The target was a DUF2969 domain-containing protein from Ligilactobacillus.

Target sequence: MSKREKNIEILEVEKIVDNNTITELTTKDQEVIGRILQDGKRYIAELKNGETFRVSSQAEAMEILLREYHLHR

Starting nanobody, numbered sequentially along the chain: QLQLQESGPGLVKPSETLSLTCTVSGGSVDSFGRNWSWIRQPPGKGLEWIGHINAFGYTKYNPSLENRVTISVDTSKNQFSLKLSSVTAADTAVYYCARSSSDSRDPLDFDYRGQGTLVTVSS

A model of the two together, with the target as the first chain:
Amino acid sequence: MSKREKNIEILEVEKIVDNNTITELTTKDQEVIGRILQDGKRYIAELKNGETFRVSSQAEAMEILLREYHLHR
Amino acid sequence: QLQLQESGPGLVKPSETLSLTCTVSGGSVDSFGRNWSWIRQPPGKGLEWIGHINAFGYTKYNPSLENRVTISVDTSKNQFSLKLSSVTAADTAVYYCARSSSDSRDPLDFDYRGQGTLVTVSS
């Protein structure tokens, strides 16, 4: 949370794709940041370029997506 | 079950644009962690990867073709497409659409592939 004090507003939308619940992250301007899939107790972050990272929490997945979004803008 | 079907003209004149569409059924082009690819097989040759697109519209192309290739996705129609400009006889091939995992490092490692469509470049 505190690292987002640089005023990037993040929108989270849950949707179902192929029977999976996915959280899609976008900016206020509707630019896609990435998506998160919950896989049991694990989470998978999907970047816009298709890279995935397996992590143990949604917060960790969000941190990866936001860091990579800034690095690859 | 997931199915992929190529469609488009089977005959294209030299210098024109080859245009194909892949219709996806039994699954979504918006699937998590997938790449949607175009590949081709010229007569008497092996498979050649053309490029792929993901649900976000991010593309990657074979460097040998990238100046002539555009791949696009239309999630509302559950389709993705190929445009290959300035074709010559060398572009005559069977064209396939395919799905792969975004984790795969092999551009020809697919879990689903269409039946293929022959496109002939001829006067």

All structures and binding changes described here were computed predictions, not laboratory measurements.

The first mutant combined Gly27His in the binder's CDR1 with Ser102Leu in CDR3. Gly27 had only grazed target Asp18, while Ser102 had rested against target Gly50 and hydrogen-bonded to its backbone. Predicted binding was essentially unchanged, and the starting design remained the incumbent. His27 leaned on Asp18, whereas Leu102 lost the hydrogen bond and just brushed target Arg54. A small gain may have offset a small loss, or neither mattered much.

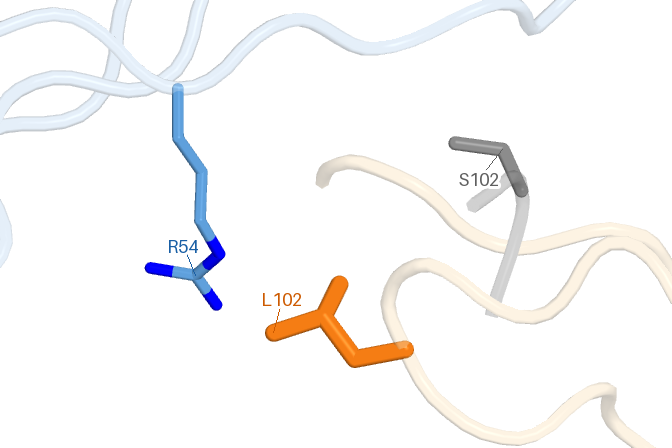
Ser102Leu near target Arg54, with the old binder overlaid on the new pose, the old side chain in gray, the new in orange and the target in blue. Only one of the repeated predictions is pictured each time, with dashes for its possible hydrogen bonds; the text goes by what most predictions agree on, which may be fewer bonds.

Ala55Ser in CDR2 came with Ser102Thr, changing an alanine in faint contact with target Arg35 and the serine bonded to target Gly50. This mutant underperformed in silico. Ser55 formed a hydrogen bond to Arg35 and Thr102 preserved the serine's interactions, so the contacts did not explain the decline.

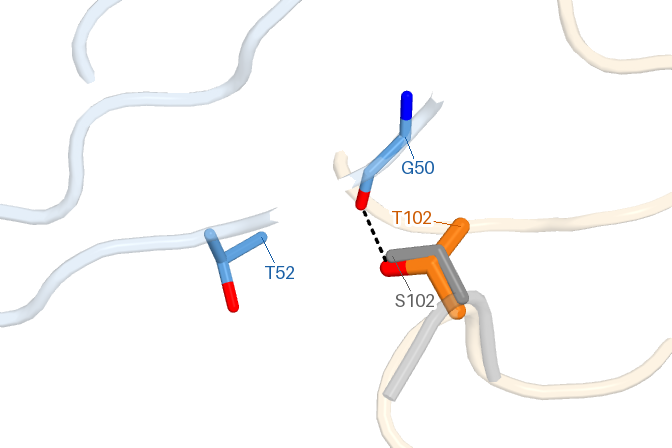
Ser102Thr beside target Gly50 and Thr52.

Arg34Tyr and Asp103Leu removed charges from CDR1 and CDR3. Binder Arg34 had scarcely reached target Glu46, and Asp103 had hydrogen-bonded to target Thr52. Predicted binding was reduced. Tyr34 found no lasting partner, Leu103 lay against Thr52 without the hydrogen bond, and binder Asp30 came close to the similarly charged target Glu24. Either the lost bond or the new repulsion could have contributed.

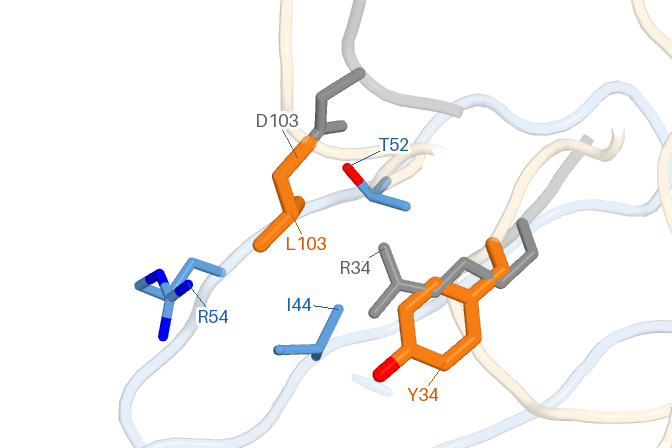
Asp103Leu and Arg34Tyr with target Ile44, Thr52 and Arg54.

Phe32Leu and Tyr58Gly each replaced an aromatic residue. Phe32 in CDR1 had nestled among target Ile22, Arg35, Ile36, Leu37, Ile44 and Glu46, while Tyr58 in CDR2 had rested on target Asn49. The mutant underperformed by a wide margin in silico. Its placement on the target was too uncertain to read contacts from. Leucine may have filled the largely hydrophobic patch less well than the ring, although the loss of Tyr58 could also have mattered.

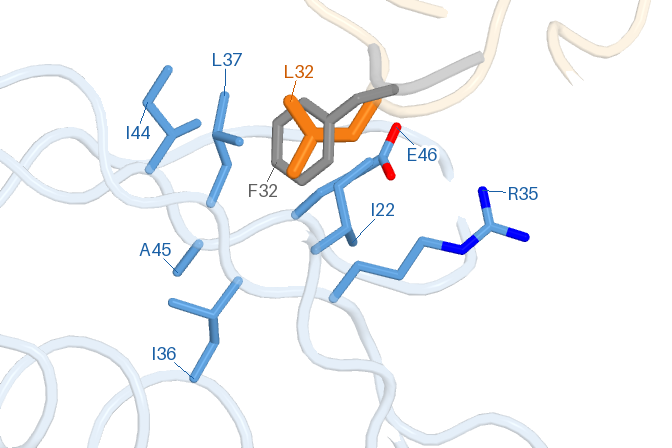
Phe32Leu among target Ile22, Arg35, Ile36, Leu37, Ile44 and Glu46.

Phe56Tyr was paired with Asp103Ala. Phe56 in CDR2 had sat against target Val32, Gly34, Arg35, Glu46, Leu47 and Lys48, and Asp103 had bonded to target Thr52. The pair reduced predicted binding. Tyr56 gained hydrogen bonds to Arg35 and Glu46 but lost touch with Gly34 and Leu47, and Ala103 made no consistent contact. The new bonds apparently did not make up for looser packing, the missing aspartate, or both.

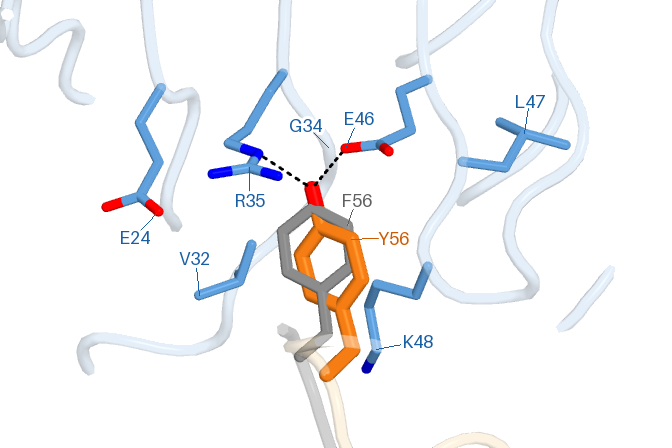
Phe56Tyr with target Val32, Gly34, Arg35, Glu46, Leu47 and Lys48.

Ser31Asp and Gly33Gln altered the residues flanking binder Phe32. Ser31 had hydrogen-bonded to target Asp18 and, through its backbone, to target Arg35. The Gly33 backbone had bonded to target Glu46. Predicted binding was sharply reduced. Both backbone bonds survived, and Gln33 added packing and a hydrogen bond with target Thr52, but Asp31 placed a negative charge beside Asp18. Trading a hydrogen bond for repulsion was the likeliest cause, though neither mutation was tested alone.

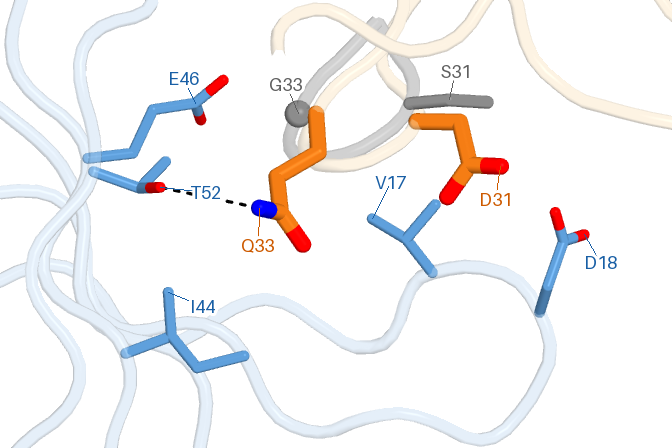
Ser31Asp and Gly33Gln with target Asp18, Glu46 and Thr52.

Phe32Leu was then combined with Tyr58Arg, again replacing the rings on the target's hydrophobic patch and on its Asn49. In silico, this mutant greatly underperformed the incumbent. No reliable binding geometry emerged. Arginine and glycine at binder position 58 had thus fared alike, but both mutants also lacked Phe32, so the two positions could not be separated.

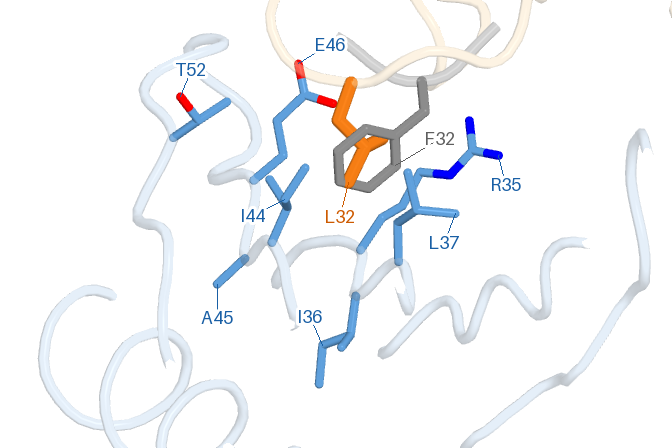
Phe32Leu beside target Arg35, Ile36, Leu37, Ile44 and Glu46.

Asn35Phe in CDR1 accompanied Asp103Glu. Binder Asn35 had made no regular contact with the target, and Asp103 had held its hydrogen bond to target Thr52. The mutant outperformed the starting design in silico and became the incumbent, carrying both mutations forward. Phe35 settled on target Gly50, while Glu103 kept the Thr52 bond and added a salt bridge to target Arg54. Glycine leaves backbone exposed for a ring to cover, and glutamate reaches farther than aspartate, so either change could have helped.

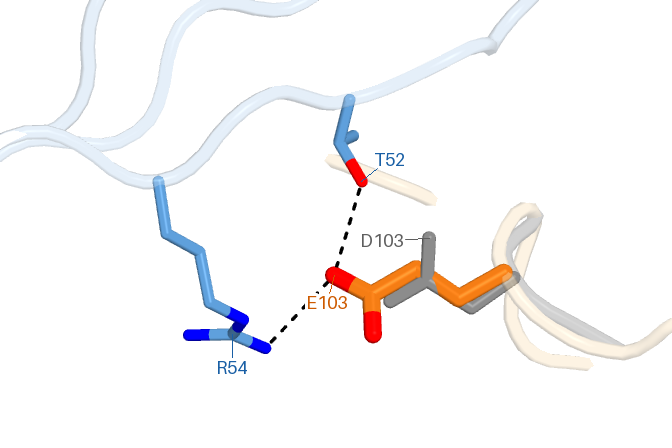
Asp103Glu with target Thr52 and Arg54.

Gly27Ala and Ser102Gly were made on this new background, where Gly27 had skimmed target Asp18 and Ser102 had touched and hydrogen-bonded to target Gly50. Predicted binding was improved, and both mutations passed into the incumbent. Ala27 still only skimmed Asp18, and Gly102 had no persistent target contact. The contacts offered no explanation, although a change in the loops' preferred shapes was possible.

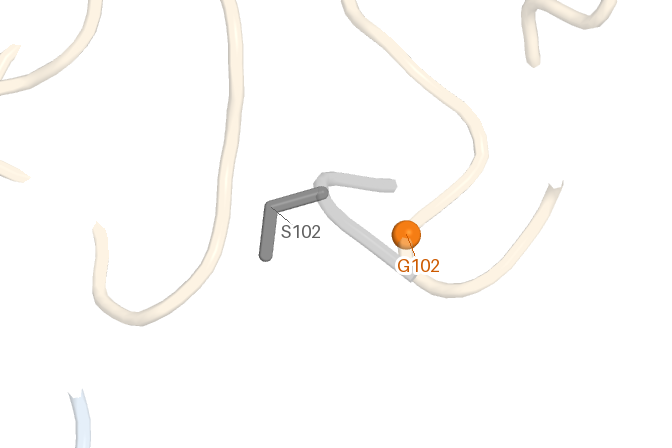
Ser102Gly, with the old binder overlaid on the new pose and no target residue near enough to draw.

Phe32Arg and Tyr58Val put a charged residue in place of the ring on target Ile22, Leu37 and Ile44, and a short branched one in place of the ring on target Asn49. A large reduction in predicted binding followed. The binder could not be placed with confidence. Burying a charge among hydrophobic side chains would probably be costly, but the valine's share was unknown.

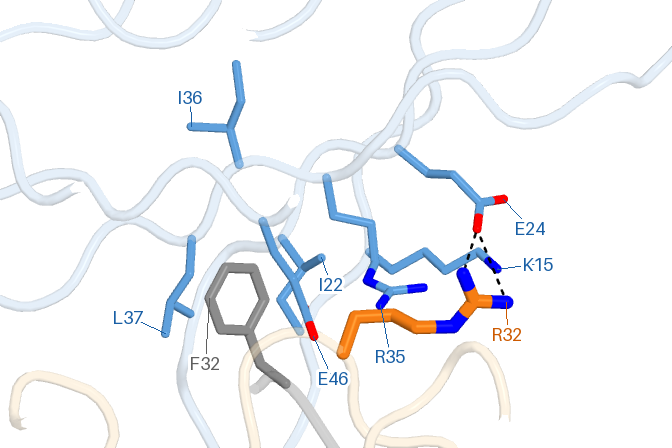
Phe32Arg with target Ile22, Arg35, Ile36, Leu37 and Glu46.

Another mutant joined Phe32Leu to Ala55Tyr and left Tyr58 in place. Phe32 had covered the hydrophobic patch, and Ala55 had lightly touched target Arg35. It underperformed heavily in silico. Leu32 kept most of the patch but lost target Ile36, while Tyr55 lay along Arg35 and hydrogen-bonded to target Glu24. Binder Asp30 gave up its salt bridge to Arg35 and met target Val17. Poorer filling by leucine would fit every Phe32Leu mutant, though the bulky tyrosine may also have disturbed the site.

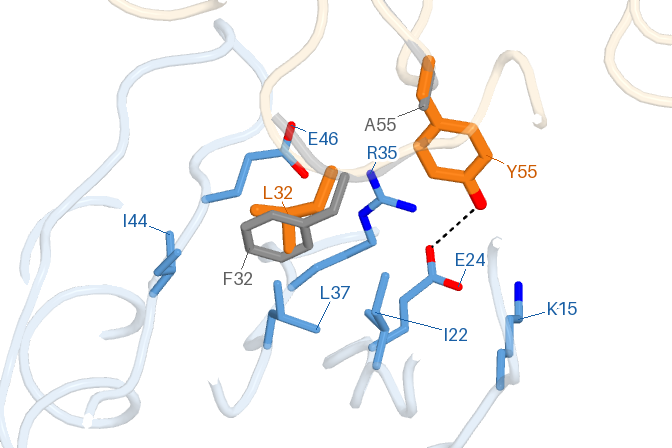
Phe32Leu and Ala55Tyr with target Ile22, Glu24, Arg35, Leu37 and Ile44.

Ser31Thr and Phe35Leu both fell in CDR1. Ser31 had bonded to target Asp18 and Arg35, and Phe35 had covered target Gly50. Predicted binding was greatly reduced. Thr31 lost both hydrogen bonds and retained only a glancing contact with Arg35, whereas Leu35 still reached Gly50. This suggested that threonine's extra methyl group fitted poorly, without excluding a cost from the lost ring.

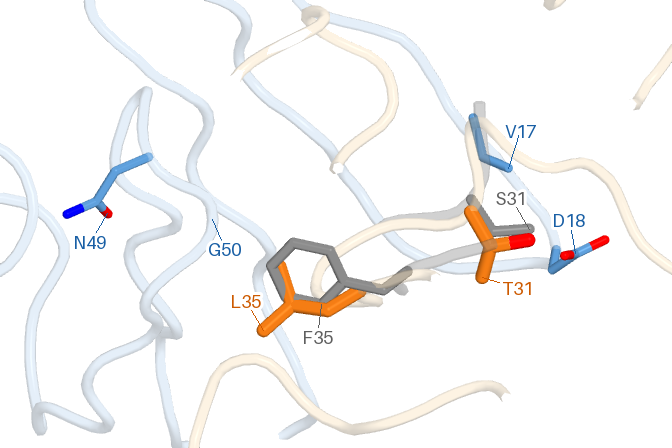
Ser31Thr and Phe35Leu with target Val17, Asp18, Asn49 and Gly50.

Phe56Ile was tested alone. In the incumbent, the ring had contacted target Val32, Arg35, Glu46 and Lys48. This single mutation strongly reduced predicted binding. Ile56 no longer reached Glu46, and new contacts from binder Asp30, a salt bridge to target Lys15 and packing against target Val17, did not compensate. A branched aliphatic side chain probably could not reproduce the ring's broad, flat face.

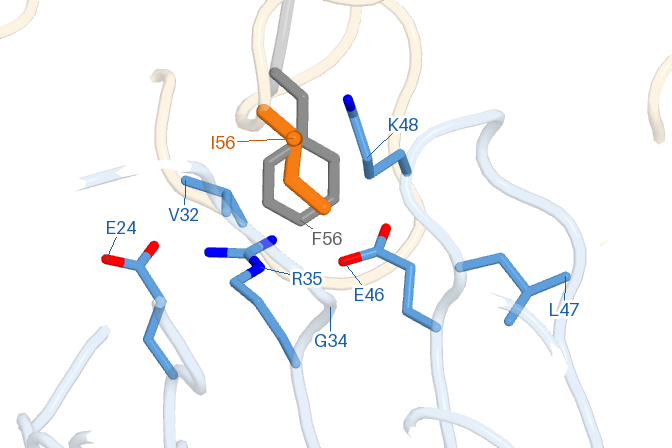
Phe56Ile among target Val32, Arg35, Glu46 and Lys48.

Phe56Trp enlarged the same ring between target Val32, Arg35, Glu46 and Lys48. The mutant underperformed in silico, though less severely than the isoleucine version. Trp56 kept all those neighbors and added target Gly34, so lost contacts were not the explanation. The site seemed to favor an aromatic ring while fitting phenylalanine's size best.

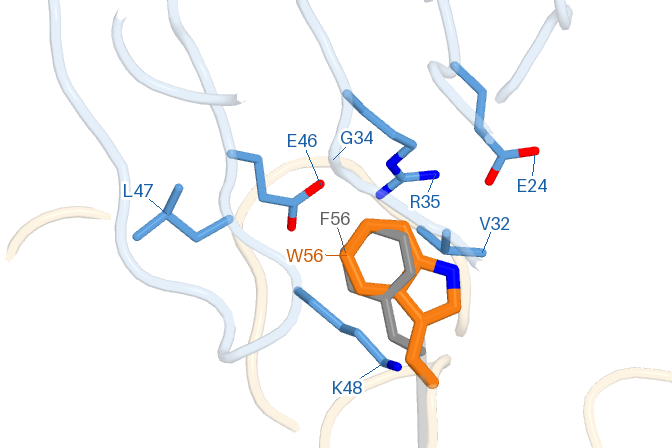
Phe56Trp among target Val32, Gly34, Arg35, Glu46 and Lys48.

Ser31Gly and Phe32Ile removed the hydroxyl that had bonded to target Asp18 and the ring that had occupied the hydrophobic patch. Together they reduced predicted binding by a large amount. Gly31 retained only the backbone bond to target Arg35. Ile32 touched target Ile22, Arg35, Leu37 and Glu46 but fell short of Ile36 and Ile44. Both the missing hydrogen bond and the thinner packing plausibly contributed.

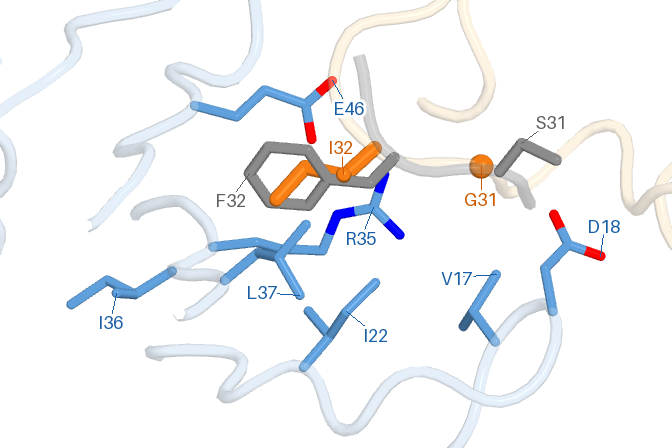
Phe32Ile and Ser31Gly with target Asp18, Ile22, Arg35, Ile36 and Leu37.

Ala27Asn was coupled with Phe56Tyr. Ala27 had been at the edge of contact with target Asp18, and Phe56 had lain against target Val32, Arg35, Glu46 and Lys48. The combination underperformed the incumbent in silico. Asn27 rested on Asp18 and hydrogen-bonded to it, while Tyr56 bonded to Arg35 and Glu46 but no longer packed against the latter. Both Tyr56 mutants had lost ground despite added hydrogen bonds, hinting that the hydroxyl disturbed the ring's seating, although neither isolated it.

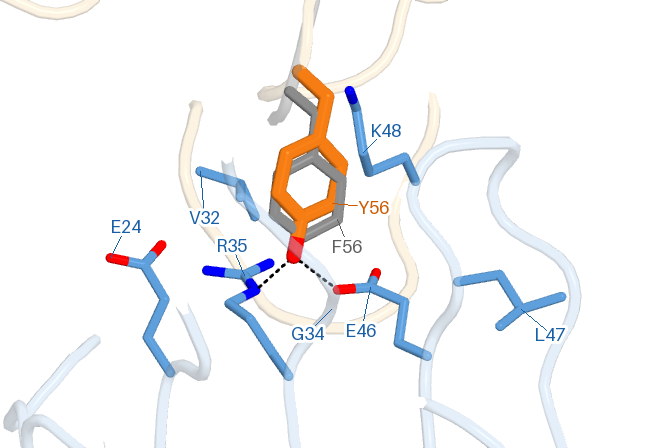
Phe56Tyr beside target Val32, Arg35, Glu46 and Lys48.

Asp30Gln neutralized a CDR1 residue that had held target Arg35 through both a salt bridge and a backbone hydrogen bond. Predicted binding was improved, making this mutant the incumbent. Gln30 kept the backbone bond and gave up the salt bridge. Elsewhere, binder Phe56 regained contact with target Leu47, and binder Arg105 formed a salt bridge with target Glu51. Removing a negative charge near the target's acidic Asp18 and Glu24 may have let the whole interface settle more favorably.

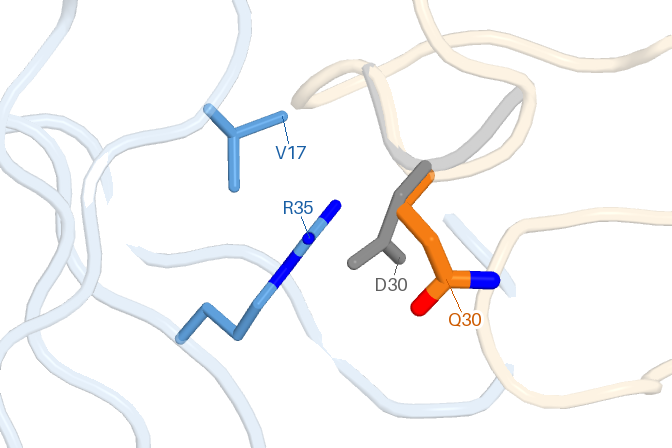
Asp30Gln with target Val17 and Arg35.

Phe35Ser and Phe56Lys exchanged two rings for polar side chains. Phe35 had covered target Gly50, and Phe56 had contacted target Val32, Gly34, Arg35, Glu46, Leu47 and Lys48. The mutant underperformed drastically in silico. Ser35 made no stable contact, and Lys56 paired with Glu46 and touched Gly50 but sat near the positive Arg35. The binder shifted, bringing its Asn54 to target Asn49 and Gly50 and its Arg105 to target Phe53. Hydrogen bonds from binder Ser28 and Ser31 to target Asp18, and from Gln30 to target Arg35, were lost. One or both rings had probably helped hold CDR1 in register.

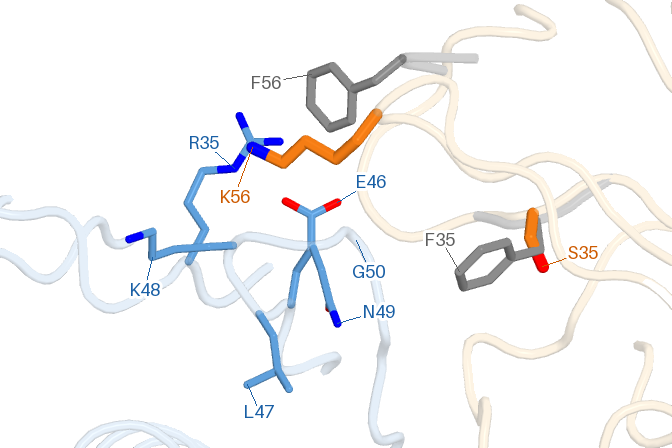
Phe56Lys and Phe35Ser near target Arg35, Glu46 and Gly50, with the old binder overlaid on the new pose.

The best design overall carried Gly27Ala, Asp30Gln, Asn35Phe, Ser102Gly and Asp103Glu. It far outperformed the starting nanobody in silico, and its interface was predicted with confidence.

Final sequence: QLQLQESGPGLVKPSETLSLTCTVSGASVQSFGRFWSWIRQPPGKGLEWIGHINAFGYTKYNPSLENRVTISVDTSKNQFSLKLSSVTAADTAVYYCARSSGESRDPLDFDYRGQGTLVTVSS

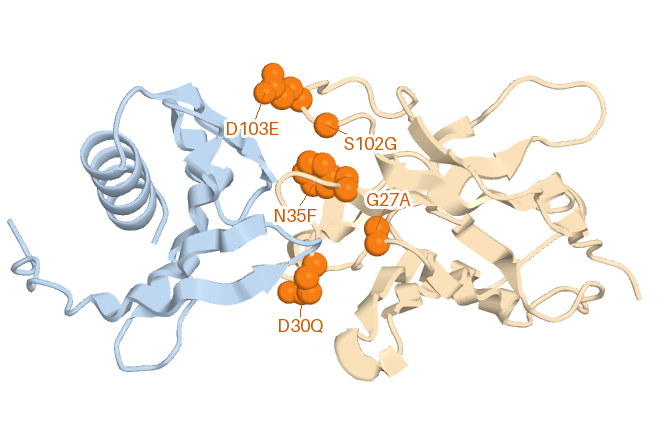
The whole final complex, with the target in pale blue, the binder in pale orange and the side chains that differ from the start as orange spheres.

The predictions favored a binder built around two phenylalanines, Phe32 on the target's hydrophobic patch of Ile22, Ile36, Leu37 and Ile44, and Phe56 between target Val32, Arg35, Glu46 and Lys48. They also favored a small hydroxyl side chain, Ser31, facing target Asp18. Backbone hydrogen bonds from binder positions 28, 30, 31 and 33 tied CDR1 to target Asp18, Arg35 and Glu46, while binder Asn54 and Tyr58 met the target loop at Lys48 and Asn49.

Around that core, neutral glutamine was preferred to aspartate at binder position 30, the only gain traced to a single mutation. Phe35 over target Gly50 and the longer acid Glu103 beside target Arg54 were favored as a pair, as were the small residues Ala27 and Gly102. Binder Arg105 supplied a positive partner for target Glu51.

The predictions disfavored aliphatic or charged replacements for Phe32 and Phe56, a larger or hydroxylated ring at 56, an acidic, branched or absent side chain at 31, and nonpolar residues at 103, although most of that evidence came from paired mutations. Extra hydrogen bonds did not rescue predicted binding in any mutant that altered Ser31, Phe32 or Phe56.